The target is a lipopolysaccharide assembly protein from Hydrogenivirga.

Target sequence: MRVIPLALALYFSLVFSEPFCIKGVENDTREPYLNYALLKTVEKAVLEIGGELRCEGDAKGILIRIKNFKETPIAYTPQQRVSSYNLNLSFEVVVGDRSFSLSGVVPYSLVSGGLGDIPRRRAIDDLLDKIYLDLLQNLRR

Starting binder sequence: SISDLYELLYAAAMSGSPSPLRKFAKEMFRDWMEEERRRGEEGGGPSEEDRREVRRELEEMVSFFERFARRRRA

Predicted complex (target, then binder):
């Protein structure tokens, strides 16, 4: 039986998904929101590259390792209290037998009279959004 | 605290357990919502806007971990 190679290749890429299992997040920091934020971001990336999420059988494992999470003051109020931080995050993604690292930095400001941790969690989300295309590119390799 | 809830939801999702742990996490969320509401009525807690934002954030996290746990079992 003869098969048209290009058409068959296009058909297979449309109907077959590579399985991945996100094993977890190694988080030695004091910010447990990073577990949620990183899982959410990596899950979205796996689905966007056409992967399937399951943890049985031959699924390729993904482990996320936080390497650095640091907040550096960059601005102060007249009362010399911190009013803005640079938030630095770096992490390693181990995919099967290979790995890659991503990092980023975003500033955020504390809101007068508000909960200080809400802006920090938004900054974590913003940082991950900024590096998302790099994540996709590295996952596709 | 909210951090404790984040840690519990993560642990529940990663255990893969179908047991009452999911129900327990929902009960903790409800208790936090009730305490937050009571604090707001006393006038000494976070702003109403901050409370709404935290509630939305937690509801999104609970929804995410429920979907995540289902996908892991597939």
């Amino acid at each position: 039986m003869r098969v048209i190679p290009l058409a068959l290749a296009l058909y297979f890429s449309l109907v077959f998904s590579e399985p991945f299992c996100i094993k977890g997040v190694e988080n030695d920091t004091r910010e447990p929101y990073l577990n949620y934020a990183l899982l959410k971001t990596v899950e979205k990336a796996v689905l966007e590259i056409g992967g399937e999420l399951r943890c049985e059988g031959d699924a390729k494992g993904i482990l996320i390792r936080i390497k650095n999470f640091k907040e550096t003051p960059i601005a102060y109020t007249p009362q010399q209290r911190v009013s803005s931080y640079n938030l630095n995050l770096s992490f390693e993604v181990v995919v099967g037998d290979r790995s890659f690292s991503l990092s980023g930095v975003v500033p955020y400001s504390l809101v007068s009279g508000g909960l200080g941790d809400i802006p920090r969690r938004r900054a974590i989300d913003d940082l991950l959004d900024k590096i998302y295309l790099d994540l996709l590119q590295n996952l596709r390799r | 605290s909210i951090s404790d809830l984040y840690e519990l939801l993560y642990a529940a999702a990663m255990s893969g357990s179908p047991s009452p742990l999911r129900k327990f996490a929902k009960e903790m969320f409800r208790d936090w919502m009730e305490e937050e509401r009571r604090r707001g009525e006393e006038g000494g807690g976070p702003s109403e806007e901050d409370r709404r934002e935290v509630r939305r954030e937690l509801e999104e996290m609970v929804s995410f971990f429920e979907r995540f746990a289902r996908r892991r079992r597939a």

Every structure and effect described here comes from computation rather than measurement.

Problem: The starting binder is the first parent sequence. It takes three substitutions: Met14 to Glu, Val54 to Asp and Glu57 to Gln. Met14 grazes the target's Ile22, Lys23, Gly24 and Leu39, Val54 lies loosely by Leu115, Ile118 and Arg121, and Glu57 forms a salt bridge with Arg121. Where is this variant predicted to land relative to the parent sequence?

Solution: Below it, so it is dropped. Asp54 takes over the salt bridge and Gln57 hydrogen-bonds to Arg121, but Glu14 finds no lasting partner and the binder's Asp50 lets go of the target's Leu115. No single substitution can be blamed.

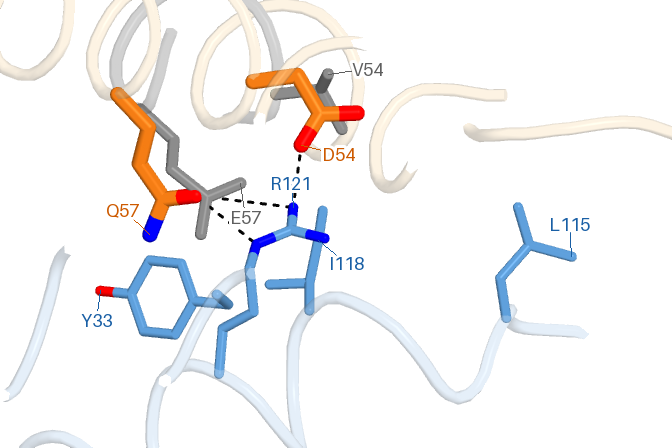
Glu57 to Gln and Val54 to Asp near the target's Tyr33, Leu115, Ile118 and Arg121, with old side chains gray, new ones orange and target residues blue. Dashes in these pictures mark polar contacts in a single prediction; a bond that most other predictions lack is treated as absent in the text.

Problem: The binder's Glu7 rests on the target's Pro32, Met14 skims the patch around Leu39, and Phe64, in the third helix, lies against Tyr36, Leu39, Lys40 and Glu43. How would Glu7 to Lys, Met14 to Gly and Phe64 to Tyr change the interaction?

Solution: They would greatly weaken it, by prediction. Lys7 and Tyr64 keep the old contacts, and Tyr64 adds a hydrogen bond to the target's Glu43. Gly14 loses touch, however, and the binder's Phe68 leaves the target's Ile22. Glycine may also destabilize the first helix.

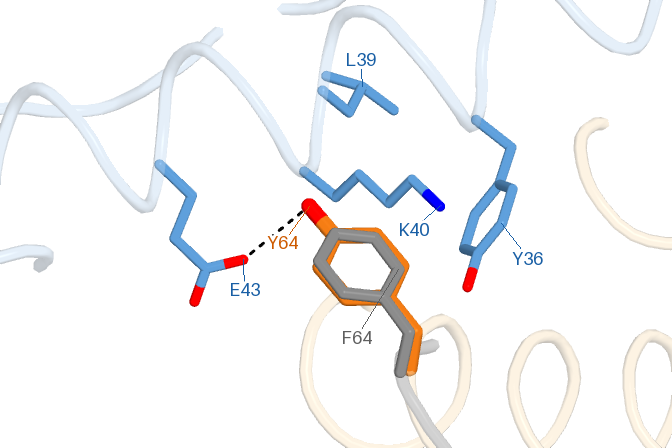
Phe64 to Tyr beside the target's Tyr36, Leu39, Lys40 and Glu43.

Problem: Glu53, in the binder's third helix, leans on the target's Ile118 and pairs with Arg122. Is Glu53 to Gln expected to enhance or reduce affinity?

Solution: It is expected to do neither, and the parent sequence stays. Glutamine keeps the Ile118 contact but gives up the salt bridge, suggesting that this charge pair contributes little.

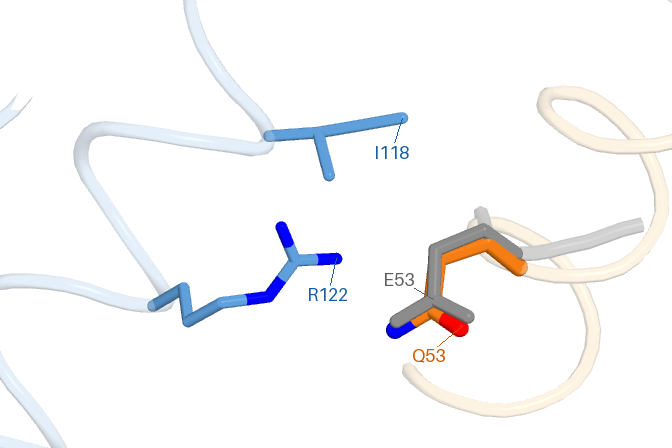
Glu53 to Gln with the target's Ile118 and Arg122.

Problem: The binder's Glu7 touches the target's Pro32, Phe65 sits against Tyr36, and the terminal Ala74 brushes Arg54 and Glu56. For Glu7 to Asp, Phe65 to Asp and Ala74 to Met, which way does predicted binding move?

Solution: Sharply downward. Asp7 still reaches Pro32 and Met74 remains peripheral, whereas Asp65 loses Tyr36. Replacing an aromatic ring with a small charged group is a plausible cause, although this variant does not isolate it.

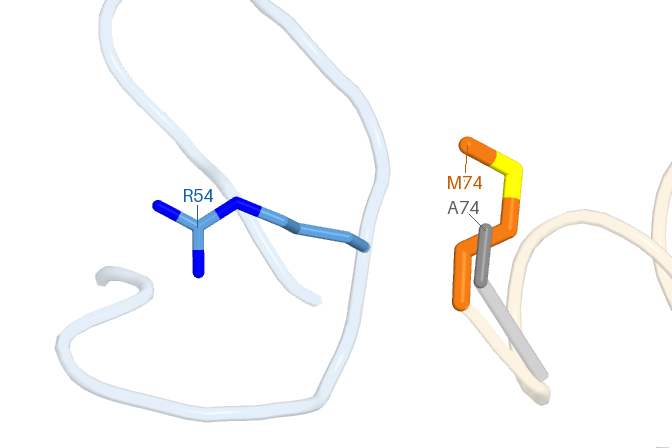
Ala74 to Met near the target's Arg54.

Problem: Met14, in the binder's first helix, has only glancing contact with the target's Ile22, Lys23, Gly24 and Leu39. With Met14 to Glu alone, is the binder predicted to hold on more tightly?

Solution: Seemingly not; its modelled grip loosens greatly. Glu14 makes no stable contact, and the binder's Asp50 and Arg72 lose their hydrogen bonds to the backbone of the target's Leu115 and Ile22. A carboxylate probably suits this partly nonpolar spot poorly. The same substitution costs less alongside Asp54 and Gln57, so its effect appears to depend on context.

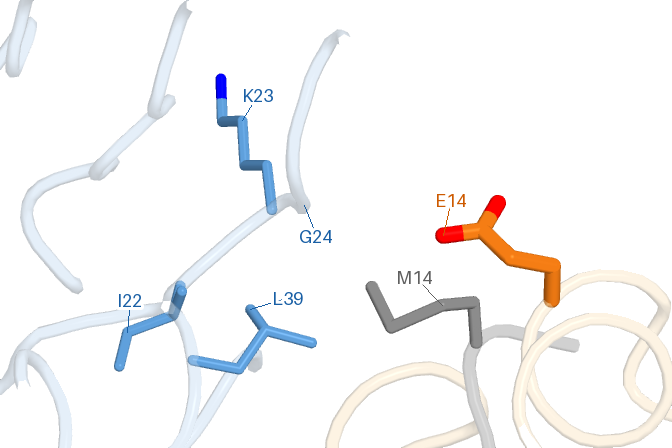
Met14 to Glu near the target's Ile22, Lys23, Gly24 and Leu39.

Problem: Arg73, at the end of the binder's third helix, has no persistent partner on the target. Where does the Arg73 to Ala variant land in the predictions?

Solution: On par with the parent sequence, which is retained. Alanine also stays clear of the target, so the long charged side chain seems dispensable.

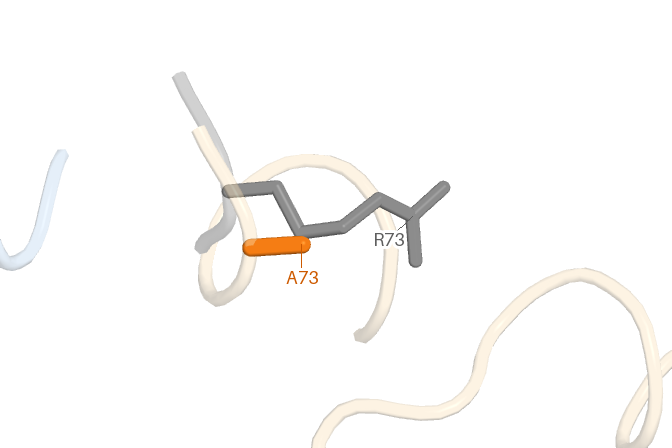
Arg73 to Ala, with no target residue close enough to draw.

Problem: The binder's Tyr10 hydrogen-bonds to the backbone of the target's Val25 and nestles against Asn35 and Leu39. Glu53 meets Ile118 and Arg122, and Val54 lightly touches Leu115, Ile118 and Arg121. How would Tyr10 to Asn, Glu53 to Ala and Val54 to Tyr alter the interaction?

Solution: They are predicted to weaken it severely. Tyr54 gains packing against Ile118 and Arg121, but Ala53 disengages, Asn10 retains only Asn35, and the binder's Asp50 releases Leu115. Asparagine is probably too short to do tyrosine's two jobs, though the substitutions cannot be separated.

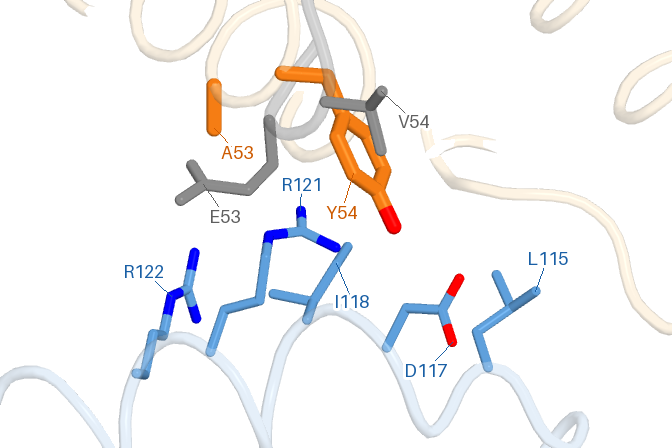
Val54 to Tyr and Glu53 to Ala near the target's Leu115, Ile118, Arg121 and Arg122.

Problem: Glu57, in the binder's third helix, pairs with the target's Arg121. Is Glu57 to Met expected to be affinity-enhancing or affinity-reducing?

Solution: It is expected to be reducing. Methionine lies along Arg121 but cannot complement its charge, and the binder's Asp50 loses its hydrogen bond to the target's Leu115. This salt bridge seems to matter more than the one from Glu53.

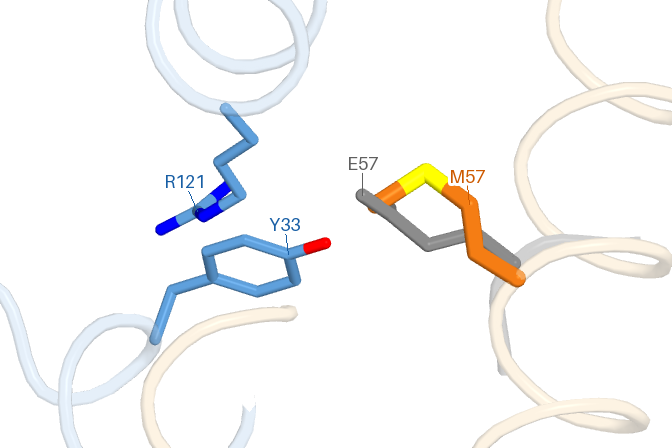
Glu57 to Met with the target's Tyr33 and Arg121.

Problem: Ala74, the binder's last residue, just reaches the target's Arg54 and Glu56. For Ala74 to Glu, what is the direction of any predicted change in binding?

Solution: There is no clear change, and the substitution is not kept. Glu74 only grazes Glu56 and forms no salt bridge with Arg54, perhaps because the chain end is too mobile.

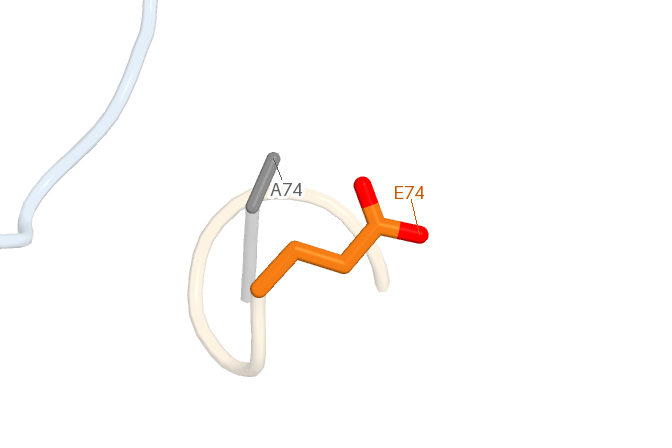
Ala74 to Glu, with no target residue within drawing range.

Problem: The binder's Glu53 contacts the target's Ile118 and Arg122, Met61 rests on Tyr36, and Phe64 spans Tyr36, Leu39, Lys40 and Glu43. Do Glu53 to Pro, Met61 to Tyr and Phe64 to Tyr give a tighter predicted hold?

Solution: Seemingly not; the modelled grip slackens. Both tyrosines preserve the packing, and Tyr64 again hydrogen-bonds to Glu43. Pro53 hardly reaches Ile118, and the binder's nearby Asp50 loses both that residue and its hydrogen bond to Leu115. Proline may distort the helix, but its share of the effect is uncertain.

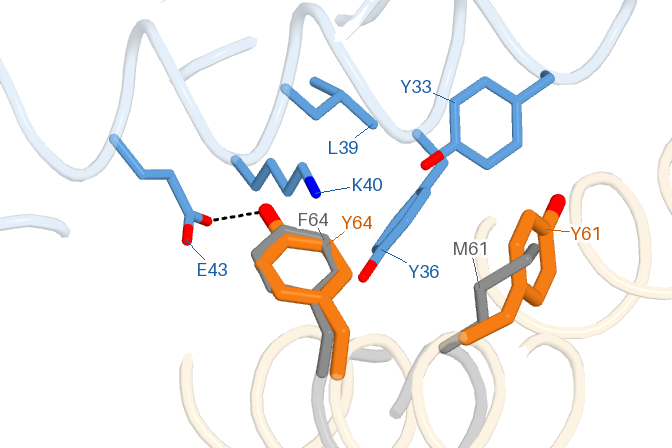
Phe64 to Tyr and Met61 to Tyr against the target's Tyr33, Tyr36, Leu39, Lys40 and Glu43.

Problem: The binder's Glu57 pairs with the target's Arg121, Met61 touches Tyr36, and Arg72 hydrogen-bonds to the Ile22 backbone while resting on Cys55. Where does a variant with Glu57 to Asp, Met61 to Trp and Arg72 to Tyr fall against the parent sequence?

Solution: Far below it, in the prediction. The binder cannot be placed reliably, so there are no new contacts to explain the result. A shorter acid, a bulky ring and the loss of arginine's hydrogen bond could each contribute.

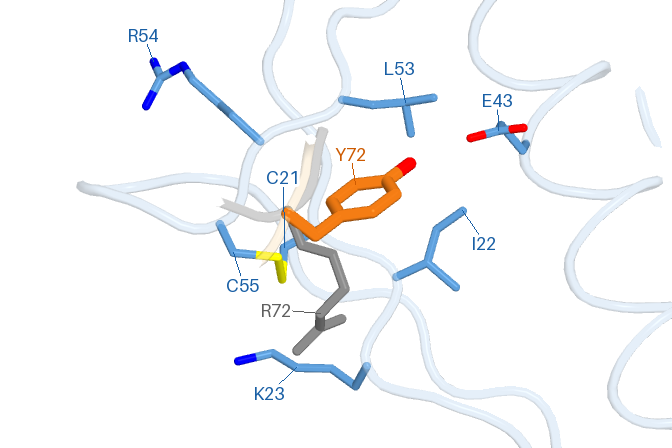
Arg72 to Tyr near the target's Ile22, Lys23, Glu43, Leu53 and Cys55.

Problem: The binder's Phe64 covers the target's Tyr36, Leu39, Lys40 and Glu43, all on one helix. How would Phe64 to Ala change the interaction?

Solution: It would weaken the predicted interaction greatly. Alanine reaches only Tyr36, and the binder's Arg72 comes away from the target's Ile22 and Cys55. The ring probably anchors this end of the helix by covering Leu39 and the nonpolar stems of Lys40 and Glu43.

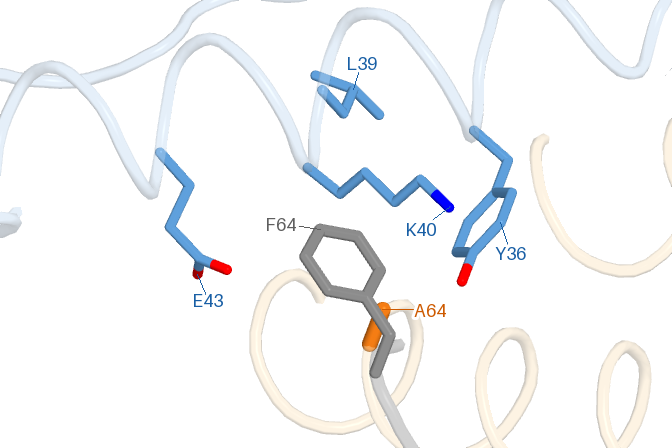
Phe64 to Ala facing the target's Tyr36, Leu39, Lys40 and Glu43.

Problem: The binder's Asp50 hydrogen-bonds to the backbone of the target's Leu115 and touches Ile118, while Met61 and Phe64 share Tyr36. Are Asp50 to Ile, Met61 to Trp and Phe64 to Asn expected to raise or lower affinity?

Solution: They are expected to lower it drastically, and no trustworthy binding arrangement emerges. Losing the Phe64 ring may be enough, as the alanine variant suggests. Trp61 appears in both variants that cannot be placed, but is never tested alone.

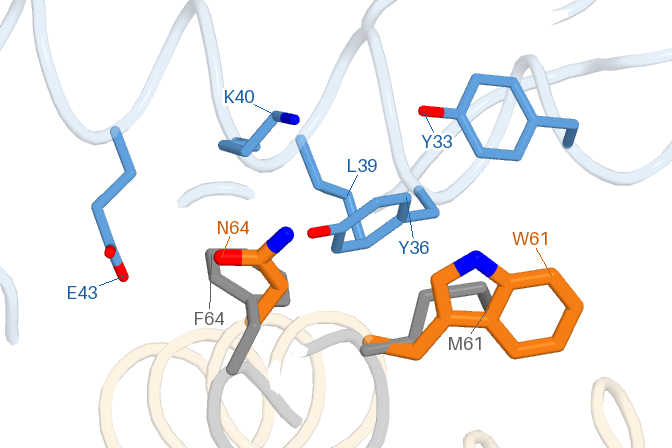
Phe64 to Asn and Met61 to Trp, overlaid on the parent's pose beside the target's Tyr33, Tyr36, Leu39, Lys40 and Glu43.

Problem: Phe68, one helical turn beyond Phe64 in the binder, presses against the target's Ile22 and Leu39. For Phe68 to Asn, in which direction does predicted binding shift?

Solution: Downward. Asn68 gains a hydrogen bond to the target's Glu43 but abandons both hydrophobic partners. The polar contact apparently does not make up for leaving them uncovered.

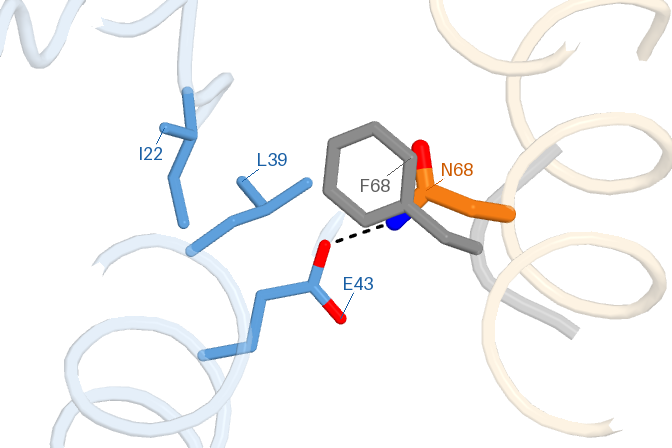
Phe68 to Asn with the target's Ile22, Leu39 and Glu43.

Problem: Phe65, in the binder's third helix, lies against the target's Tyr36. Is the Phe65 to Tyr variant predicted to hold the target more tightly?

Solution: Seemingly yes, and it becomes the parent sequence. Tyr65 keeps the packing and adds a hydrogen bond to the Tyr36 backbone, a likely source of the predicted gain. The binder's Glu57 also picks up the target's Arg122, although Tyr6 and Arg72 lose their hydrogen bonds to the target's Arg121 and Ile22.

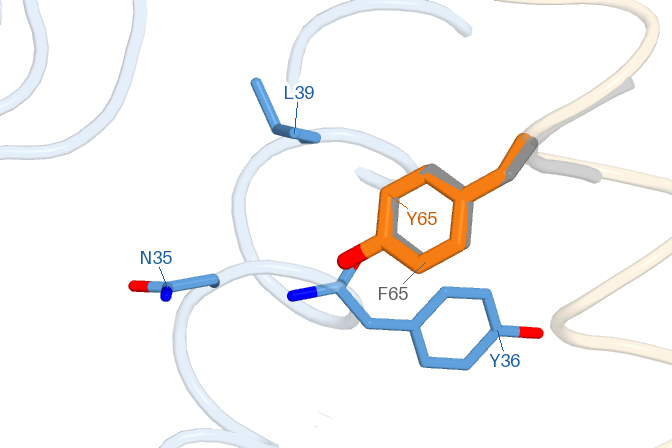
Phe65 to Tyr near the target's Asn35, Tyr36 and Leu39.

Problem: In this parent sequence, Tyr6 sits against the target's Pro32, Tyr33 and Arg121, and Glu7 touches Pro32. The binder's Met33, in its second helix, stays off the interface. Where do Tyr6 to Phe, Glu7 to Gln and Met33 to Val place the variant?

Solution: Above the parent sequence in predicted binding, so all three are carried forward with Tyr65. Phe6 and Gln7 keep the same partners, and Val33 has none. The binder's Arg72 regains its hydrogen bond to the target's Ile22, while Asp50 loses its own to Leu115. Shedding an unused hydroxyl and a charge near Pro32 may help, but the contacts do not clearly explain the gain.

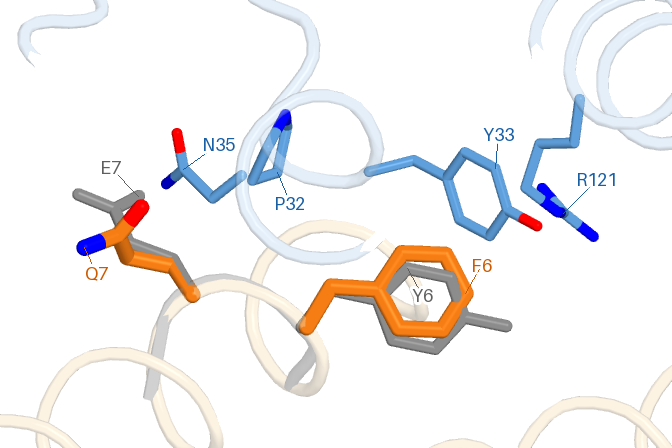
Tyr6 to Phe and Glu7 to Gln by the target's Pro32, Tyr33, Asn35 and Arg121.

Problem: Phe29, in the binder's second helix, makes no lasting contact with the target. How would Phe29 to Tyr affect the interaction?

Solution: It likely would not change the predicted interaction, and it is not adopted. Tyr29 also stays off the interface, so its hydroxyl has no target partner.

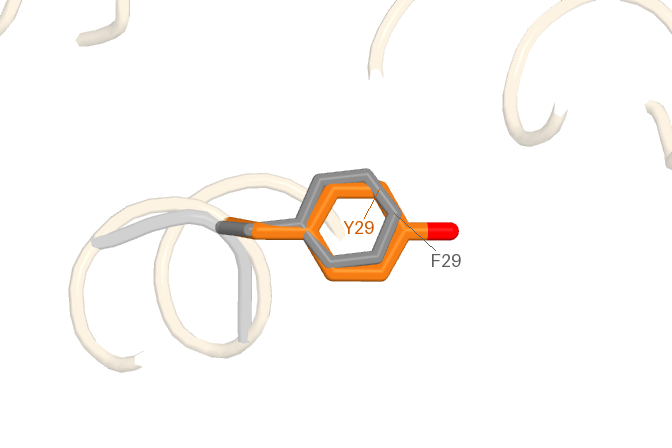
Phe29 to Tyr, with no target residue near enough to show.

The best design carries Tyr6 to Phe, Glu7 to Gln, Met33 to Val and Phe65 to Tyr. It is predicted to bind far better than the starting binder, with a confidently modelled interface.

Final binder sequence: SISDLFQLLYAAAMSGSPSPLRKFAKEMFRDWVEEERRRGEEGGGPSEEDRREVRRELEEMVSFYERFARRRRA

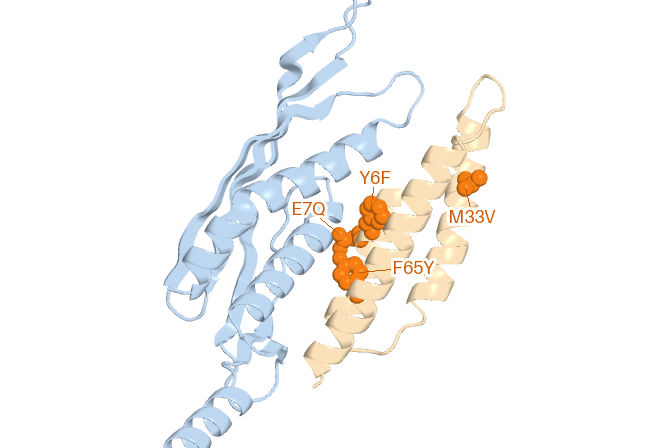
The final complex, with the target pale blue, the binder pale orange and side chains that differ from the start as orange spheres.

The predictions favor a binder that covers the target's helical face around Tyr36 and Leu39 with aromatic rings. Binder positions 64 and 68 do best with phenylalanine, and position 65 with tyrosine, which both packs and hydrogen-bonds. Position 57 favors glutamate facing the target's Arg121 and Arg122, and position 14 favors methionine despite its light contact.

Support from variants with several substitutions is less direct. It points to Phe6 and Gln7 by the target's Pro32, Tyr10 reaching the Val25 backbone, Met61 against Tyr36, and Asp50 and Arg72 holding the two ends of the third helix. Binder positions 29, 73 and 74 tolerate the single substitutions tried, as does position 53 with glutamine.

The predictions disfavor small or polar replacements for the interface rings, an acid at position 14 and loss of the charge at position 57. Proline within the third helix and tryptophan at position 61 are also suspect. An added hydrogen bond looks most useful when the packing around it is preserved.